Scientist: The target is bacterial 4-hydroxy-tetrahydrodipicolinate synthase.

Target sequence: MPAIAGSWEIHMFRGSITAIVTPLDASGRVDLHALENLVNWQIEEGTQGLIPCGSTGESITLNNDERAAVIERVIKAANKRVPVIAGTGSSATWATIEATRQAEKLGADGVLVVTPAYNKPQQEGLYRHYAEVAKSTRLPVVLYNVPGRAAVNLLPETCARLSSEFKNIVAYKDAAANLEQTAQVMRLTKLTVLSGDDGLTFPMMAMGATGVISVASNVVPFAVRELVDACAARALDKARELHLKLLPLVNALFIETNPVPAKAALAALGRIEEHVRLPLAPLSDKSREALKKAMKEFGV

Starting minibinder: MTPEERIQQVTEAAKADLRARPPTLAVFQEVKNQLEPDLEALIAELAAEGYNIGDVDATNILLAADAQLYEEYRRLKKAA

Co-folded model of the target and the binder:
């Protein structure tokens, strides 16, 4: 009787979810021990879900074996305490399907599939891409729209088409920074909407989003959890205060390309070594000072 | 009892279970893992009784209940 599994799929896309970084060691290899420690700390601090190998996880510079190792370690470390939703998106549909099947075999609870970058598919291309991904897996699929990275915008009508035709397309990560578009997705679909922009979580949850897939929660997991909980409680004054308090730190975490500042912040907290893969460079001295100031003013 | 009162009653039972046990993360996770199917069962009952509960509404019910349980856990942990 798999009734709980079906209900679980629909409801797991809620709360404060961390798009977790991928720690690297001094030799540039994936640091699975640091990753395991981050997972345990995230859960202890109130994180309600984890996403390995998303954009924040530097998935584009990991090879297939590295992504599998990261996904597997996060699943094992989480130990069913929170859902693990693997980032499997790629610019090629066949590669996305391969990554999605791999994540499924490893025991992921769902997949986060970013719009293809660079090749700029038409809406029909996006529809067919996600249709093939949805058909390739039994896992719940989160549509991830991020025009700022991908240079393509997954439109609400295409979301509606996909969600009406495929029962496993159940959630939408909104990183389009356009609240009117967010509202149209909500009006035209029954997708569970998650904020993909830390600076917009409060207004999106006020409109009906059920949580956030957060970068900031890498650094301040409890604070992001508090914001989400205040929104869930409909405590608008408290939610507004928490939102505005977080905003300078959120801005500092994007002063350079994500996840360069987030990794610098985690290193300053002693949680990881500060390493990124080319073509990303270490955080500049100027940005580091701004980040340190924002962290101190926030109280971390 | 209204649907909101019934949901709150289930949530309060979970908070009481939490209060009766050591305030550890493991205990919180066990109580949370029982609360979720209890609320899903109630949501199914409410739907069968004719209340209009959609998937987004059900997710929000769970989200709010998780928030209450987590707040109680943090209170108990701080007091310990």
């Amino acid at each position: 009787m798999p009734a709980i599994a079906g209900s679980w799929e629909i409801h797991m896309f809620r709360g404060s979810i961390t798009a977790i970084v991928t720690p690297l060691d001094a030799s540039g290899r994936v640091d699975l021990h640091a990753l395991e420690n981050l997972v345990n700390w995230q859960i202890e601090e109130g994180t309600q879900g984890l996403i390995p190998c998303g954009s924040t996880g530097e998935s584009i510079t990991l090879n297939n074996d590295e992504r599998a190792a990261v996904i597997e370690r996060v699943i094992k470390a989480a130990n069913k305490r929170v859902p693990v939703i693997a980032g499997t998106g790629s610019s090629a549909t066949w590669a996305t399907i391969e990554a999605t099947r791999q994540a499924e075999k490893l025991g992921a609870d769902g997949v986060l599939v970013v719009t293809p970058a660079y090749n700029k598919p038409q809406q029909e291309g996006l529809y067919r891409h996600y249709a093939e991904v949805a058909k390739s897996t039994r896992l719940p699929v989160v549509l991830y729209n991020v025009p700022g990275r991908a240079a393509v915008n997954l439109l609400p009508e295409t979301c509606a088409r996909l969600s009406s035709e495929f029962k496993n397309i159940v959630a939408y990560k909104d990183a389009a920074a356009n609240l009117e578009q967010t509202a149209q997705v909500m009006r035209l679909t029954k997708l569970t909407v998650l904020s993909g922009d830390d600076g917009l979580t409060f207004p999106m949850m006020a409109m009906g989003a059920t949580g956030v897939i957060s970068v900031a929660s890498n650094v301040v997991p409890f604070a992001v959890r508090e914001l989400v909980d205040a929104c869930a409680a409909r405590a608008l004054d408290k939610a507004r205060e928490l939102h505005l308090k977080l905003l300078p730190l959120v801005n500092a975490l994007f002063i350079e390309t994500n996840p360069v500042p987030a990794k610098a912040a985690l290193a300053a907290l002693g949680r990881i070594e500060e390493h990124v893969r080319l073509p990303l460079a270490p955080l500049s001295d100027k940005s580091r000072e701004a980040l340190k100031k924002a962290m101190k003013e926030f109280g971390v | 009892m209204t649907p909101e009162e019934r949901i709150q009653q289930v949530t309060e039972a979970a908070k009481a279970d939490l209060r009766a046990r050591p305030p550890t993360l493991a205990v919180f996770q066990e109580v949370k893992n029982q609360l979720e199917p209890d609320l899903e069962a109630l949501i199914a009952e409410l739907a069968a009784e004719g209340y209009n509960i959609g998937d987004v509404d059900a997710t929000n019910i769970l989200l709010a209940a998780d928030a209450q349980l987590y707040e109680e856990y943090r209170r108990l942990k701080k007091a310990a």

Colleague: All structures and binding effects here are computed, so experiments might show something different.

Scientist: What does mutating the binder's aspartate 66 to threonine and tyrosine 70 to lysine do to binding?

Colleague: It greatly impairs predicted binding. In the starting design's third helix, Asp66 forms a salt bridge with target Arg14, while Tyr70 hydrogen-bonds to the backbone of target Glu45 and lies against Gly46, Phe222 and Arg225. The candidate cannot be placed reliably, so its contacts are unknown, and neither mutation can be blamed alone.

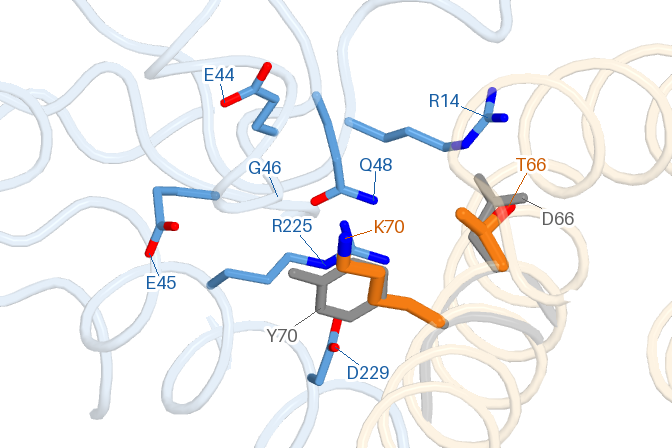
Aspartate 66 to threonine and tyrosine 70 to lysine, overlaid on the starting pose, with old side chains gray, new ones orange, and target residues including Arg14, Glu45 and Arg225 blue. The close-ups each come from a single predicted structure, whose polar contacts are dashed; only those that persist from model to model count as bonds in the text.

Scientist: Is binding preserved, improved or reduced after glutamate 40 to isoleucine?

Colleague: Improved, in the prediction, and this candidate becomes the incumbent. This second-helix position trades contact with target His11 for Met1. A nonpolar side chain plausibly suits methionine, and the gain comes despite binder Lys32 now lying near the like-charged target Arg14.

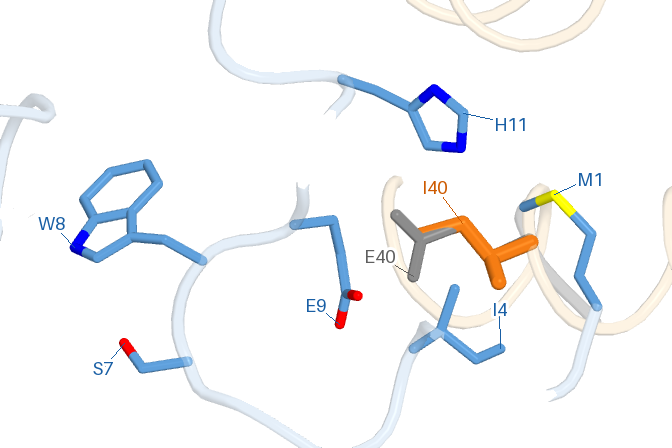
Glutamate 40 to isoleucine, with target Met1, Ile4 and His11.

Scientist: With alanine 44 to isoleucine and leucine 63 to tyrosine, is the candidate stronger or weaker than the incumbent?

Colleague: Much weaker, as modelled. Ile44 rests against target Met1, and Tyr63, in the third helix, gains a hydrogen bond to target Asp229 but gives up leucine's contact with Thr210. The binder shifts, and its Glu36 loses a salt bridge to target Arg14. Added bulk at either position may be responsible.

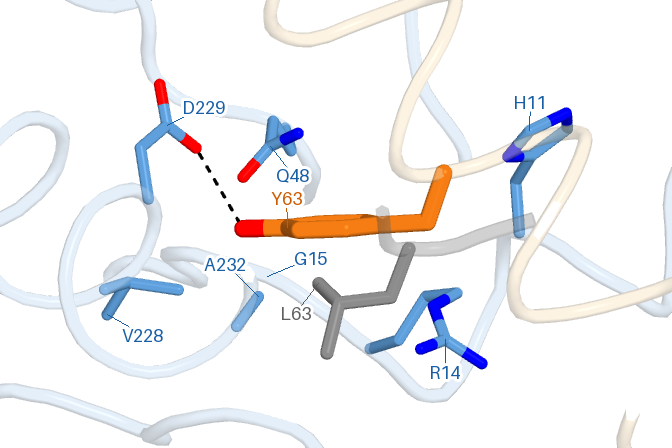
Leucine 63 to tyrosine, with target Arg14, Asp229 and Ala232.

Scientist: Explain what glutamate 36 to serine does to binding.

Colleague: It is predicted to impair binding severely, and no dependable bound arrangement emerges. Glu36 reaches from the second helix to pair with target Arg14. Serine is short and neutral, so the likely cost is that charge pairing.

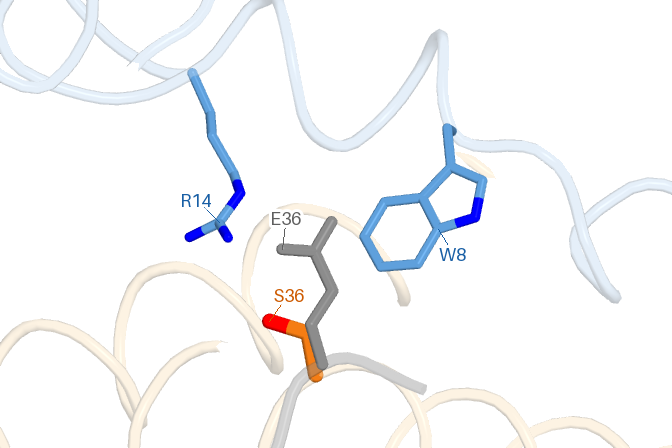
Glutamate 36 to serine, with target Trp8 and Arg14.

Scientist: Does alanine 67 to glycine preserve, improve or reduce binding?

Colleague: It improves computed binding greatly, and joins Ile40 in the incumbent. Ala67, in the third helix, sits against target Asp229, whereas glycine only grazes Asp229 and Arg225. The binder resettles: its Ile43 and Ala58 meet target Ile4 and its Val56 meets Gly208, while some contacts with target Ile10 and His11 disappear. Glycine usually costs helix stability, but removing the methyl group may allow a better fit here.

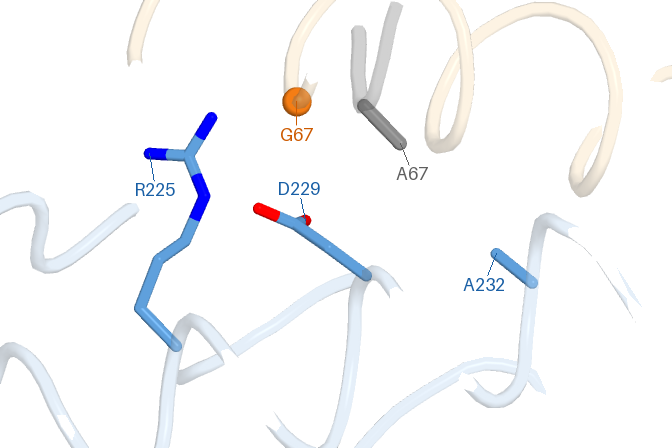
Alanine 67 to glycine, with target Arg225, Asp229 and Ala232.

Scientist: Do glutamate 36 to threonine and tyrosine 70 to methionine make a stronger binder or a weaker one?

Colleague: A weaker one, by prediction. Thr36 loses glutamate's hydrogen bond to target His11 and its salt bridge to Arg14. Met70 still touches target Gly46 and Arg225, but lacks tyrosine's backbone hydrogen bonds and its packing against Glu45 and Phe222. Either set of losses could account for the decline.

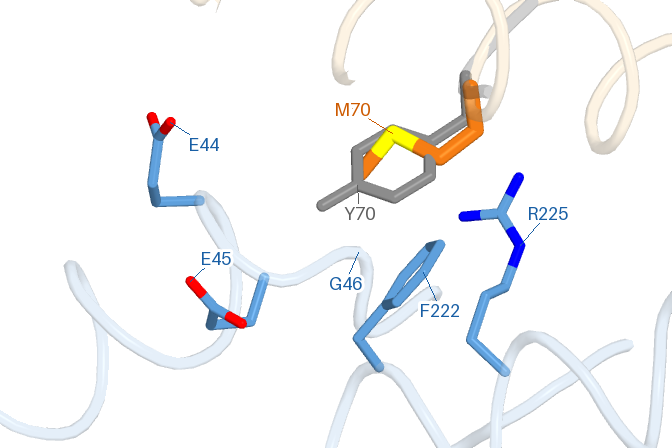
Tyrosine 70 to methionine, with target Gly46, Phe222 and Arg225.

Scientist: What happens to binding with glutamate 36 to asparagine and valine 56 to histidine?

Colleague: Modelled binding falls sharply. Neutral Asn36 only brushes target Arg14. His56, in the third helix, keeps valine's contact with target Gly208, but nearby binder residues Ala58, Asn60 and Leu63 each lose some packing. The missing salt bridge is a reasonable suspect, though histidine may contribute.

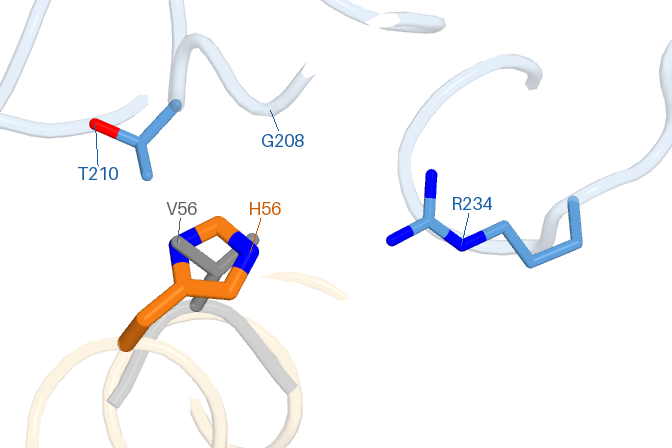
Valine 56 to histidine, with target Gly208, Thr210 and Arg234.

Scientist: Is binding preserved, improved or reduced following tyrosine 70 to threonine and arginine 74 to histidine?

Colleague: Greatly reduced, in the prediction. In the incumbent, these residues sit a helical turn apart and both touch target Phe222, with Arg74 also forming a salt bridge to target Glu45. Shorter side chains may fail to reach that patch, but the candidate's placement is too uncertain to tell.

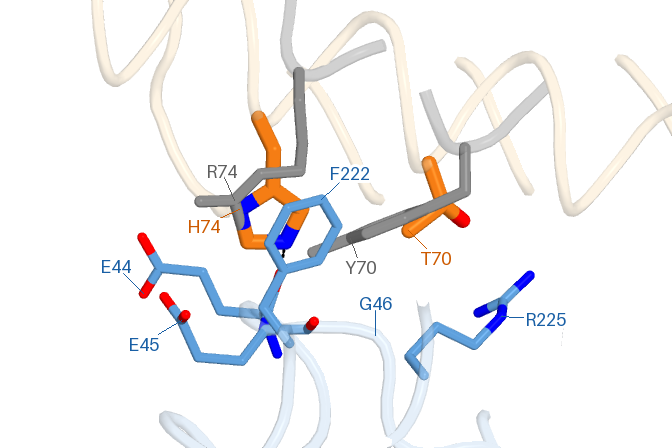
Tyrosine 70 to threonine and arginine 74 to histidine, overlaid on the incumbent's pose, with target Glu45, Phe222 and Arg225.

Scientist: Which describes alanine 44 to isoleucine with threonine 59 to arginine: stronger or weaker?

Colleague: Weaker, as computed. Ile44, in the second helix, finds target Ala5. Arg59, in the third, keeps target Thr210, adds Ile4 and hydrogen-bonds to Thr192, but leaves Arg14. Binder Leu25 and Ile43 also lose contacts. With gains and losses mixed, the contacts give no clear explanation.

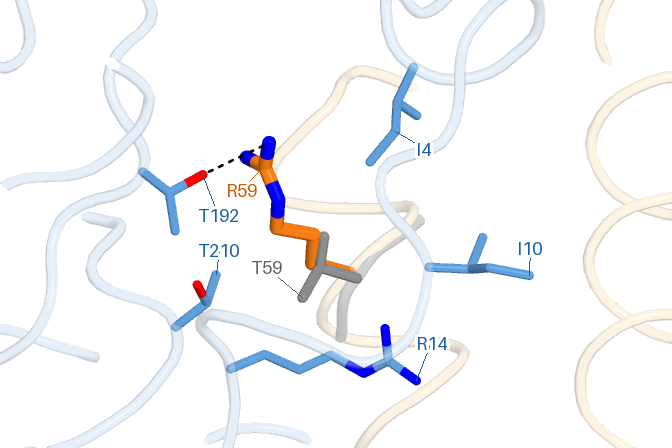
Threonine 59 to arginine, with target Arg14, Thr192 and Thr210.

Scientist: How does glutamate 36 to lysine affect binding?

Colleague: It impairs predicted binding. The links to target His11 and Arg14 vanish, and lysine finds no lasting partner. A positive side chain cannot pair with arginine as glutamate does, although that leaves unexplained why serine fares worse than a charge reversal.

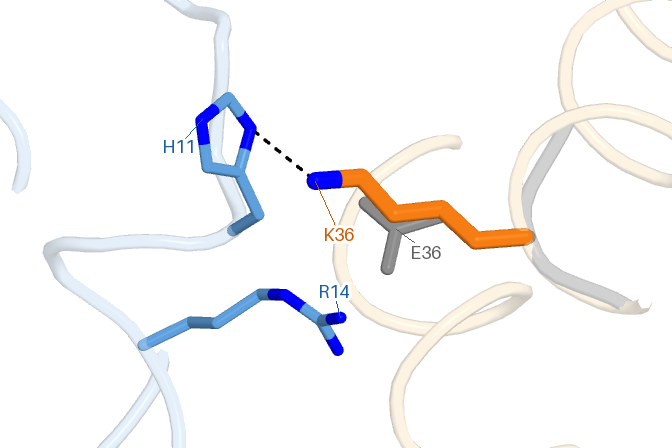
Glutamate 36 to lysine, with target His11 and Arg14.

Scientist: And after glutamate 36 to proline, is binding preserved, improved or reduced?

Colleague: Reduced, as modelled. Proline leans against target His11 but supplies neither the hydrogen bond nor the salt bridge to Arg14. It may also strain the helix, yet the loss of negative charge is what all these replacements share.

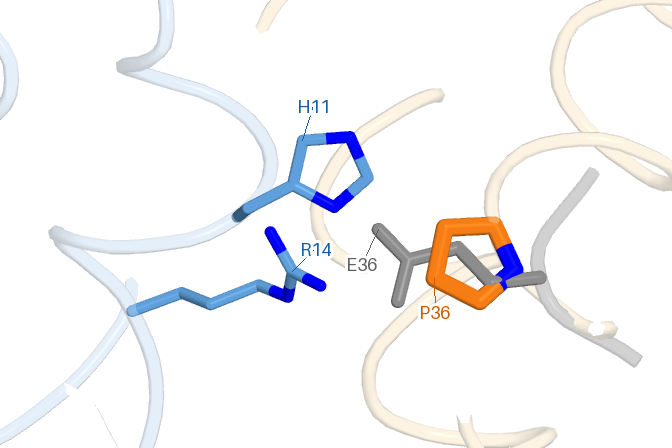
Glutamate 36 to proline, with target His11 and Arg14.

Scientist: Is the leucine 62 to isoleucine candidate stronger or weaker than the incumbent?

Colleague: Neither; it is expected to bind about equally, so leucine stays. Leu62, in the third helix, contacts target Ile10 and Arg14, while isoleucine merely skims Arg14. That packing apparently contributes little.

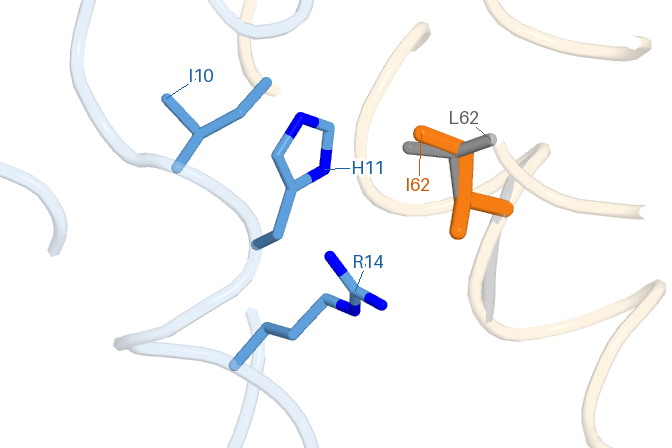
Leucine 62 to isoleucine, with target Ile10, His11 and Arg14.

Scientist: Explain what tyrosine 70 to tryptophan does.

Colleague: It weakens computed binding. Tryptophan stays against target Glu45, Gly46 and Arg225, but loses Phe222 and the backbone hydrogen bonds. Binder Asp66 gains polar contacts, while Val56 and Asn60 lose packing. The larger ring may fit this site less well.

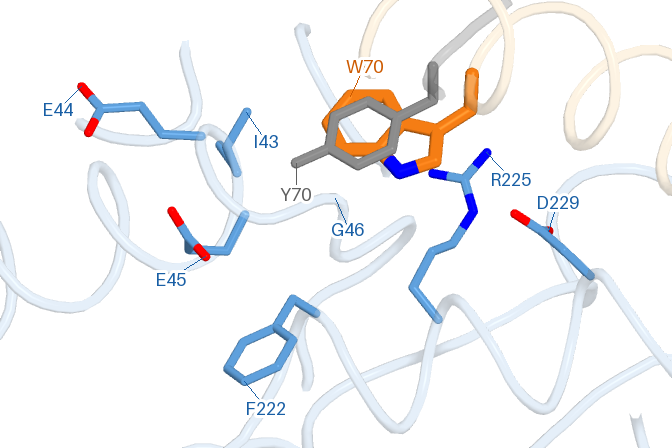
Tyrosine 70 to tryptophan, with target Glu45, Phe222 and Arg225.

Scientist: Does valine 56 to leucine leave binding preserved, improved or reduced?

Colleague: Reduced, by prediction. Both side chains touch Gly208 in a target loop, but the binder's Leu25, Ile43 and Asn60 lose their respective contacts with target Glu44, Ile4 and Ala232. Perhaps the longer side chain holds other parts of the interface apart.

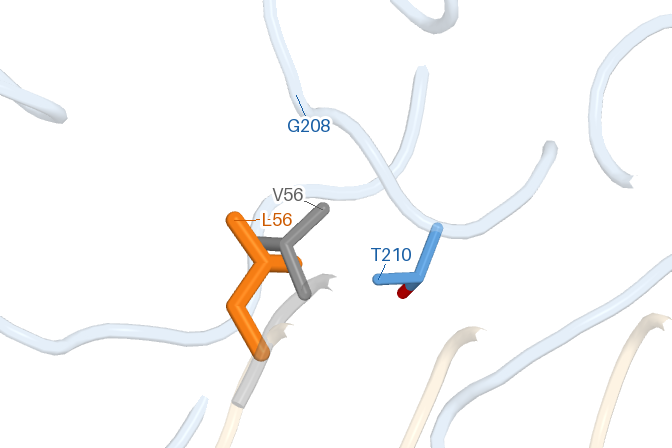
Valine 56 to leucine, with target Gly208 and Thr210.

Scientist: With phenylalanine 28 to tyrosine and tyrosine 70 to phenylalanine, is the binder stronger or weaker?

Colleague: Stronger, as predicted, and both mutations enter the incumbent. Tyr28, in the second helix, makes glancing contact with target Arg225, where phenylalanine has no stable partner. Phe70 gives up the backbone hydrogen bonds yet retains the packing against target Glu45, Gly46, Phe222 and Arg225, and binder Asp66 gains a hydrogen bond to target Gln48. This suggests that the ring at position 70 matters more than its hydroxyl, though neither mutation can take sole credit.

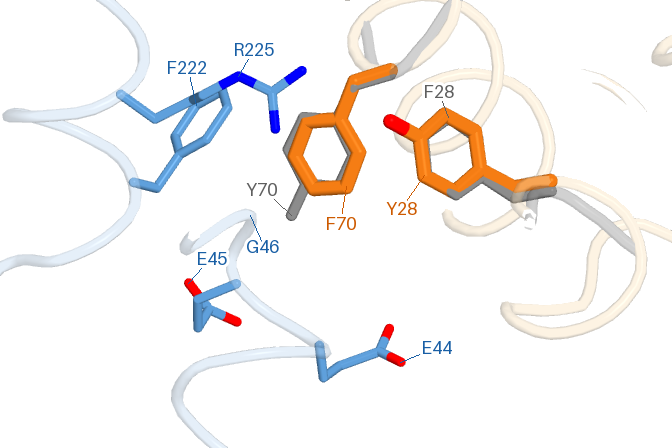
Phenylalanine 28 to tyrosine and tyrosine 70 to phenylalanine, with target Glu45, Phe222 and Arg225.

Scientist: Which candidate is best overall?

Colleague: That one, with predicted binding far better than the start's. It carries glutamate 40 to isoleucine, alanine 67 to glycine, phenylalanine 28 to tyrosine and tyrosine 70 to phenylalanine, and its interface is modelled with confidence.

Its sequence: MTPEERIQQVTEAAKADLRARPPTLAVYQEVKNQLEPDLIALIAELAAEGYNIGDVDATNILLAADGQLFEEYRRLKKAA

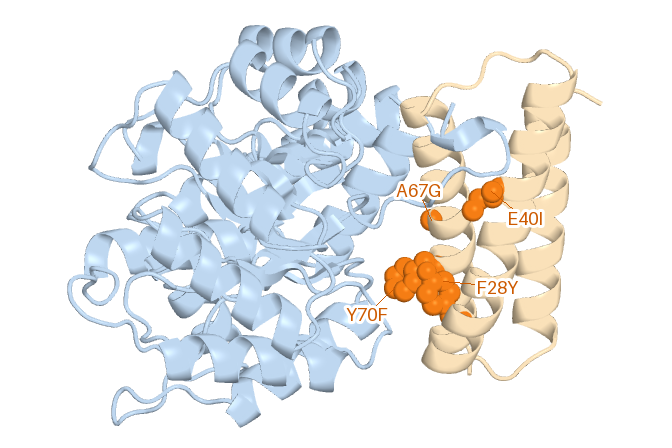
The whole final complex, with the target pale blue, the binder pale orange and side chains that differ from the start as orange spheres.

Scientist: So what does this target want from a binder?

Colleague: The predictions favor glutamate at binder position 36, paired with target Arg14, and a six-membered aromatic ring at 70, against target Gly46, Phe222 and Arg225. They also favor glycine at 67, nonpolar isoleucine at 40 and compact valine at 56, with tyrosine at 28 supported only alongside Phe70.

In the best model, binder Thr59 and Leu63 cover target Arg14 and Thr210. Complementary charges surround them: binder Asp57 and Asp66 pair with target Arg234 and Arg225, and binder Arg74 and Lys77 with target Glu45 and Glu44, though no candidate isolates these contributions.

Binder position 62 tolerates isoleucine. The predictions argue against replacing Glu36, putting tryptophan at 70 or lengthening Val56. Nonaromatic residues at 70 and extra bulk at 44, 59 or 63 also look unfavorable, but that evidence comes only from paired mutations.